Tuning a helical minibinder for an A/B barrel protein

A methionine sits on a helix that also carries glutamines and aspartates, a greasy side chain in polar, acidic company. It belongs to our target, a stress-response A/B barrel domain-containing protein from leotiomyceta, which faces a 75-residue minibinder.

Target sequence: MPLYHVVLFKLKPSVTAEQSAELTKKAYAMVTKIPGLSKISVGPPLPATVHRSKEFNLGIVAILEKPEDLAGYATHPAHMEVQDYRQDLCEDTLVYDLVFDS

Starting binder: SSRAEIKRRMLEAVDRMNERLKAARRAAVMKMQALGEAAGLSPEETAFRLRGVDDYFERQFRPIKRLRRAAENFR

Backbone model:
Amino acid sequence: MPLYHVVLFKLKPSVTAEQSAELTKKAYAMVTKIPGLSKISVGPPLPATVHRSKEFNLGIVAILEKPEDLAGYATHPAHMEVQDYRQDLCEDTLVYDLVFDS
Amino acid sequence: SSRAEIKRRMLEAVDRMNERLKAARRAAVMKMQALGEAAGLSPEETAFRLRGVDDYFERQFRPIKRLRRAAENFR
Repeated sequence: MPLYHVVLFKLKPSVTAEQSAELTKKAYAMVTKIPGLSKISVGPPLPATVHRSKEFNLGIVAILEKPEDLAGYATHPAHMEVQDYRQDLCEDTLVYDLVFDS
Repeated sequence: SSRAEIKRRMLEAVDRMNERLKAARRAAVMKMQALGEAAGLSPEETAFRLRGVDDYFERQFRPIKRLRRAAENFR
């Protein structure tokens, strides 16, 4: 049963398009490196409903094949590179590990 | 010793603190994984503890963020 690891970022106003693109690139690169990580999607909120996003302005959905993969994901050097890169770009983060009931 | 030089030195000091904290976080994550393996923790228990390491370091980064803003506003 997959785990959807959802992370929302409140990027600082000073973050450039180049920095956001580099963060996105590093996030997608994790898929080829981290066992159990099957897919990543990165993007801004939908414009029509952005007023409901509480100022979070970039989202990541990482699909892990199973919840047991989360520890290996969190400790992987590719993930730590992303974490280090985004640290200075973000005012806040929200993590929501979505499980499925079935 | 212009104000610009003081500002530059302040920002360099903030950068050094920031990089040390990133390195400390990486080390803490590795140590937590090793301790979890040695103690026989399940992956779920290990993930829970790793979340705690992340939470701890997010709190430690907050004062560095404040210091950077102060240095950027130094006139």

All structures and binding outcomes here are computed, not measured in a laboratory. Each mutant edits the binder and is compared with the parent, the best design so far.

Q: How does p.Lys22Arg compare with the parent? On the binder's first helix, Lys22 forms a salt bridge with target Asp88 and rests against Asp84, hydrogen-bonding to its backbone.

A: It probably underperforms by a wide margin. No reliable bound arrangement emerges. The charge is unchanged, so arginine's larger, flatter tip may fit poorly.

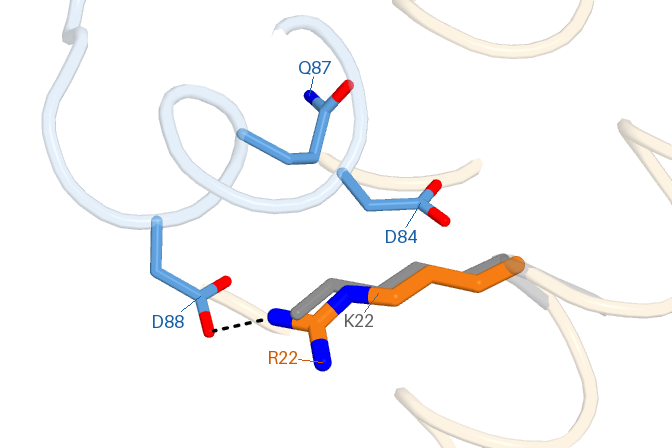
The p.Lys22Arg edit, old side chain gray and new orange, with target Asp84, Gln87 and Asp88 in blue. Here and below, any dashes link polar atoms that lie close in one sampled model; only those that persist from model to model count as bonds in the text.

Q: Does p.Arg51Asn weaken binding? Arg51, on the binder's second helix, lies against target Val95.

A: Predicted binding is about equivalent. Asn51 makes no lasting contact, suggesting that the arginine contributes little. The parent stays.

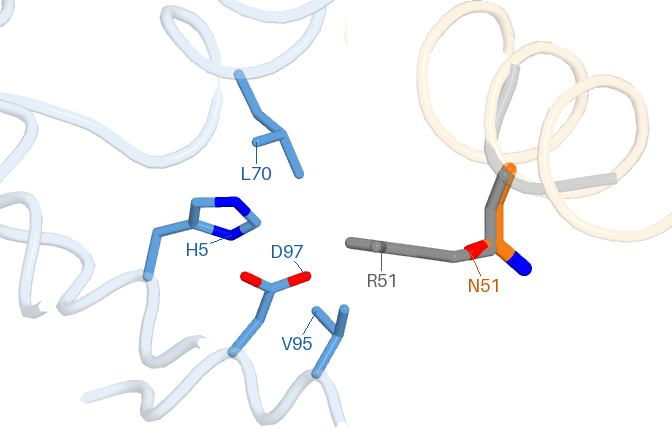
The p.Arg51Asn edit with target His5, Leu70, Val95 and Asp97.

Q: Which way does binding move with p.Arg51His, which replaces the same neighbor of target Val95?

A: Hardly at all, by prediction. His51 grazes target Leu70 and Asp97, while binder Ala47 loses touch with target Ala71. The position seems tolerant, and the parent stays.

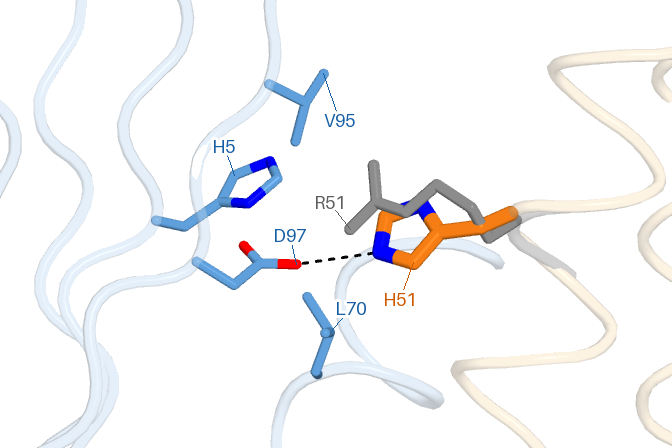
The p.Arg51His edit with target His5, Leu70, Val95 and Asp97.

Q: How does p.Phe61Leu fare? Binder Phe61 lies against target Gln87.

A: It probably falls far short of the parent. The binder's placement becomes uncertain, perhaps because leucine cannot replace the ring's broad, flat surface.

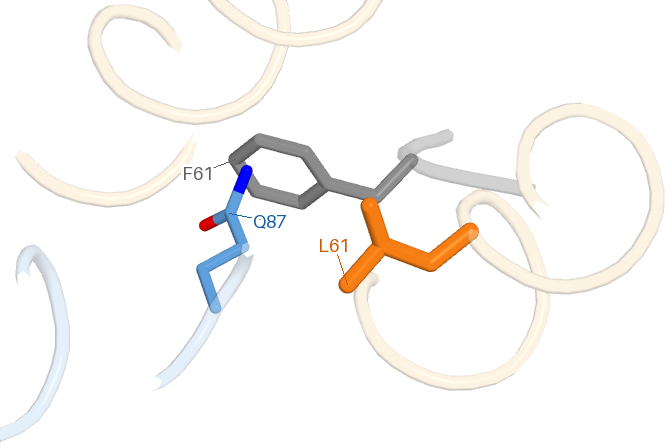
The p.Phe61Leu edit with target Gln87.

Q: Is p.Asn18Ser a weaker binder? Asn18, on the first helix, hydrogen-bonds to target Asp88.

A: It is predicted to be stronger, in fact, and becomes the parent. Ser18 keeps the bond, and binder Arg68 gains a salt bridge to Asp88. Binder Ala47 and Lys65 lose contacts with target Ala71 and the Cys90 backbone, respectively. The smaller serine may give Arg68 room to approach.

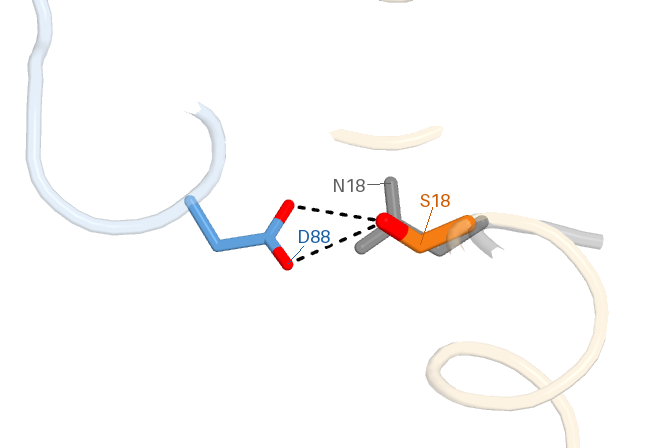
The p.Asn18Ser edit with target Asp88.

Q: In which direction does p.Glu58Trp shift binding? Binder Glu58, on the second helix, forms a salt bridge with target Arg86.

A: Sharply downward, in the prediction. Trp58 leans on target Thr93 instead, and binder Arg26 and Gln33 lose their packing against target Met80 and Thr75. Trading a charge pair for a bulky ring likely unsettles the wider interface.

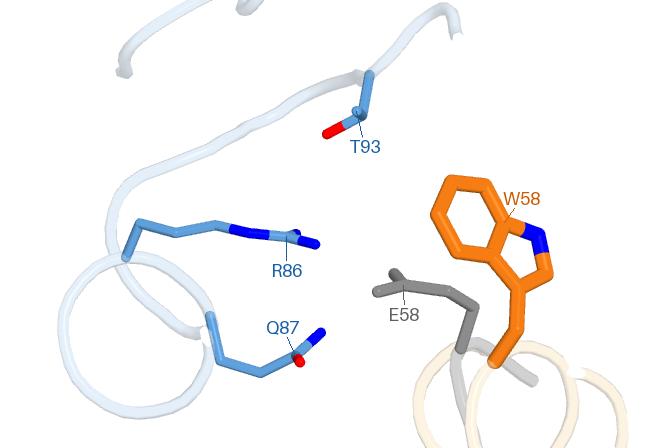
The p.Glu58Trp edit with target Arg86, Gln87 and Thr93.

Q: How does p.Arg25Thr measure up? On the first helix, binder Arg25 rests on target Gln83, pairs with Asp84 and hydrogen-bonds to Gln87, close to the like-charged Arg86.

A: It probably does far worse than the parent. No convincing complex forms in the model. Threonine presumably lacks the reach and charge to link those partners.

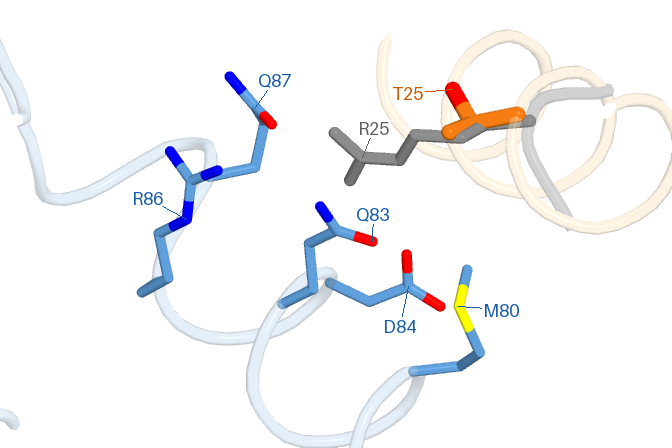
The p.Arg25Thr mutant laid onto the parent's pose, with target Met80, Gln83, Asp84, Arg86 and Gln87.

Q: Does p.Glu44Leu cost affinity? Binder Glu44, early in the second helix, sits near target Glu68, another negative charge.

A: No, predicted affinity rises, and this mutant becomes the parent. Leu44 settles against target Pro67 and Glu68. Binder Ala47 regains target Ala71, and binder Arg69 pairs with target Glu91. Less repulsion and added packing plausibly both help.

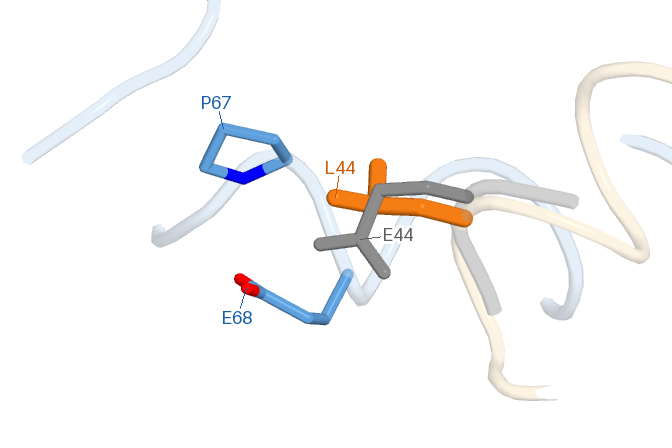
The p.Glu44Leu edit with target Pro67 and Glu68.

Q: Where does p.Arg68Glu take binding? Binder Arg68, late in the second helix, pairs with target Asp88 near the positive Lys12.

A: Computed binding stays about level, so Arg68 remains. The new glutamate pairs with target Lys12, apparently exchanging one useful salt bridge for another.

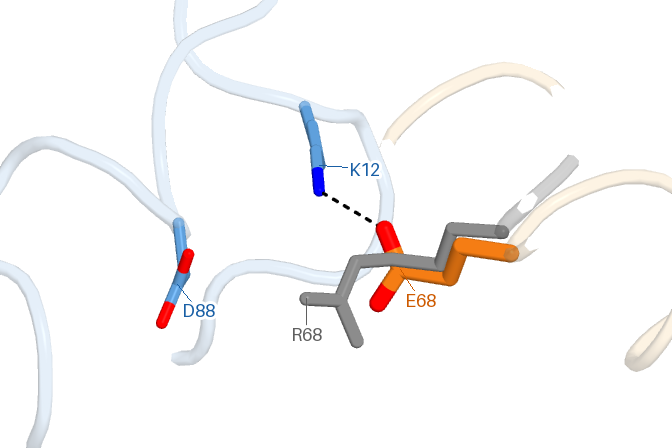
The p.Arg68Glu edit with target Lys12 and Asp88.

Q: How does p.Asp54Ala compare? Binder Asp54, on the second helix, hydrogen-bonds to target Gln83.

A: It probably matches the parent, which stays. Ala54 has no stable contact. The lost bond may barely repay the cost of pulling water away from aspartate.

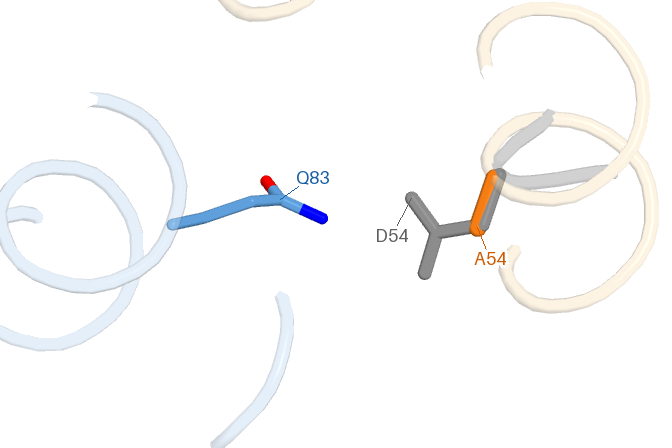
The p.Asp54Ala edit with target Gln83.

Q: Does p.Arg25Val weaken the binder? It replaces the arginine spanning target Gln83, Asp84 and Gln87.

A: Yes, it is predicted to be much weaker. The binder finds no dependable position, likely because short, nonpolar valine offers neither a salt bridge nor a side-chain hydrogen bond.

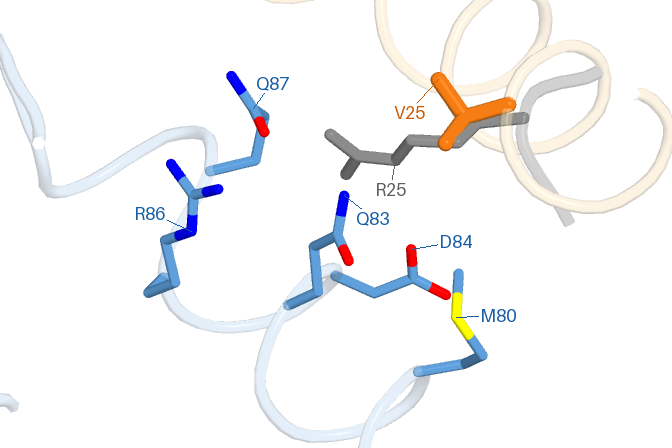
The p.Arg25Val edit with target Met80, Gln83, Asp84, Arg86 and Gln87.

Q: Which way do p.Val29Leu and p.Arg51Ser together move binding? Binder Val29, on the first helix, touches target Thr75 and Met80, while Arg51 now only brushes target Val95.

A: Upward: predicted binding improves, and both edits carry forward. Leu29 and neighboring Met30 rest on target Met80, while Ser51 has no persistent partner. Position 29 leaves target Thr75, binder Gln33 loses its hydrogen bond there, and binder Arg69 loses its bridge to target Glu91. Better packing around Met80 may explain the gain, but neither edit is tested alone.

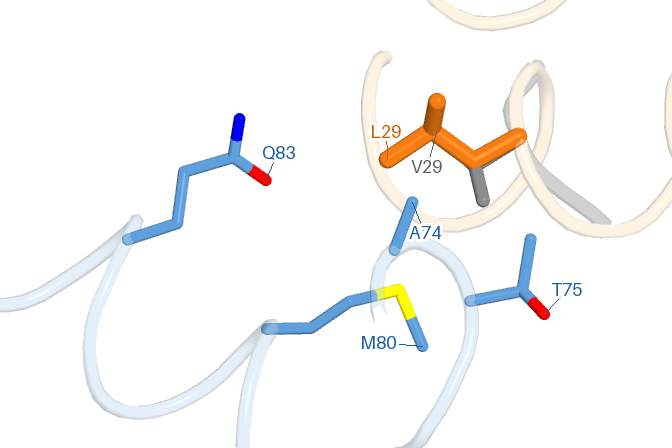
The p.Val29Leu edit with target Ala74, Thr75, Met80 and Gln83.

Q: How does p.Arg25Leu perform? In this parent, Arg25 still contacts target Gln83, Asp84 and Gln87.

A: It probably trails the parent badly. The modelled complex is unreliable, suggesting that hydrophobic bulk cannot stand in for arginine's polar contacts.

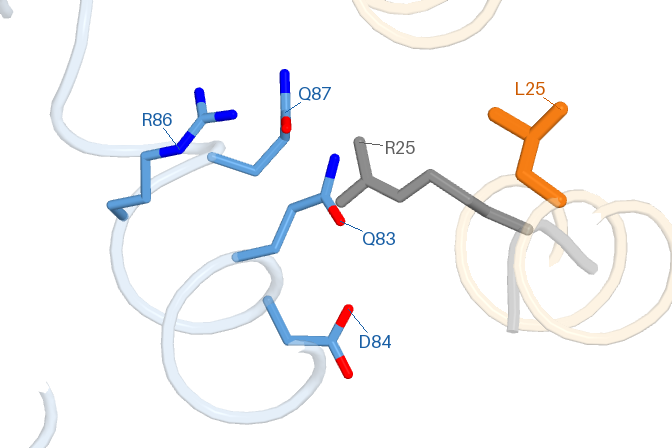
The p.Arg25Leu edit with target Gln83, Asp84, Arg86 and Gln87.

Q: Is binding weaker with p.Gln33Glu? Binder Gln33, on the first helix, lies against target Thr75.

A: It is expected to be about the same, and the parent stays. Glu33 keeps that contact, and binder Lys65 gains a hydrogen bond to the backbone of target Glu91. Shape may matter more than charge here.

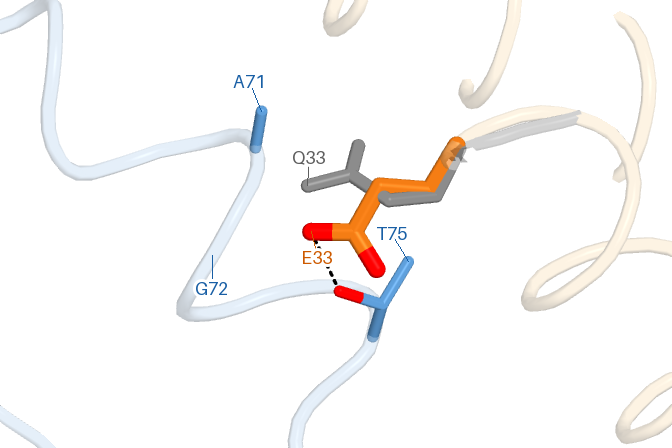
The p.Gln33Glu edit with target Ala71, Gly72 and Thr75.

Q: In which direction do p.Arg25Tyr and p.Pro43Asp together shift binding? Binder Arg25 engages target Gln83, Asp84 and Gln87, and binder Pro43, at the start of the second helix, touches target Glu68.

A: Downward: predicted binding deteriorates greatly. Tyr25 packs and hydrogen-bonds with Gln83 but gives up Asp84 and Gln87, while Asp43 still touches Glu68. Binder Leu44 gains contact with Glu68 too, but binder Asp54 loses its bond, Arg68 stops packing against target Asp88, and binder Lys65 nears the like-charged target Arg86. The other position 25 mutants point to arginine loss as the cause, though Asp43 may contribute.

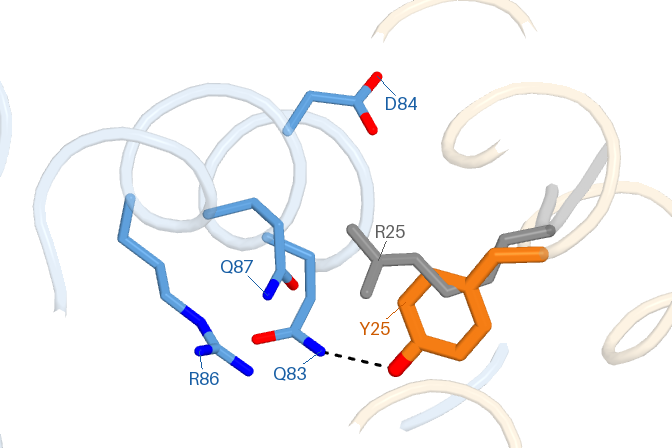
The p.Arg25Tyr edit with target Gln83, Asp84, Arg86 and Gln87.

Q: How does p.Leu44Val compare? In this parent, Leu44 rests on target Pro67.

A: It probably matches the parent, which stays. Val44 touches target Pro67 and Glu68, so a smaller nonpolar side chain seems sufficient.

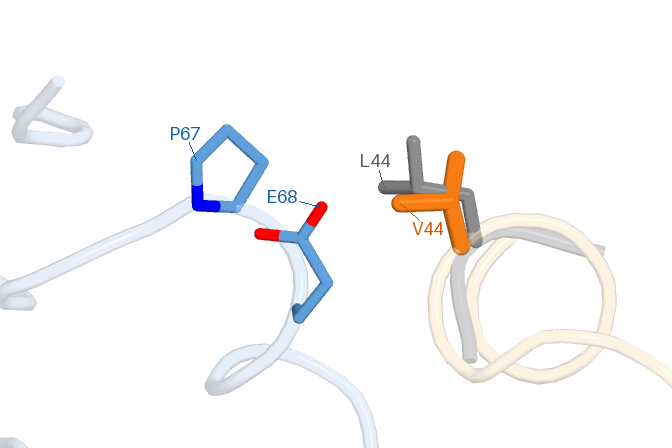
The p.Leu44Val edit with target Pro67 and Glu68.

The top-ranked design carries p.Asn18Ser, p.Val29Leu, p.Glu44Leu and p.Arg51Ser. It is predicted to bind far better than the start, with a confidently modelled interface.

Final binder: SSRAEIKRRMLEAVDRMSERLKAARRAALMKMQALGEAAGLSPLETAFRLSGVDDYFERQFRPIKRLRRAAENFR

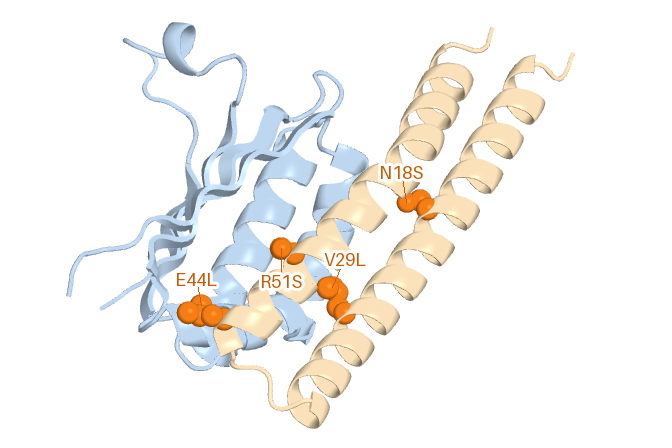
The final complex, target pale blue and binder pale orange, with side chains that differ from the start as orange spheres.

What does this target want? The predictions favor a binder anchored on the target helix running through Gln83 to Asp88. Binder Lys22 and Arg25 supply positive charge for its aspartates, Glu58 supplies negative charge for target Arg86, and Phe61 lays a ring against target Gln87. Around that core, they favor a small hydrogen-bonding serine at binder position 18, leucine or valine at 44, and possibly leucine at 29 against target Met80. Binder positions 33, 51, 54 and 68 tolerate the replacements tried.

The predictions argue against glutamate at 44 beside target Glu68, tryptophan at 58, and giving up binder Arg25. Even mild-looking swaps, arginine at 22 or leucine at 61, carry a large predicted cost.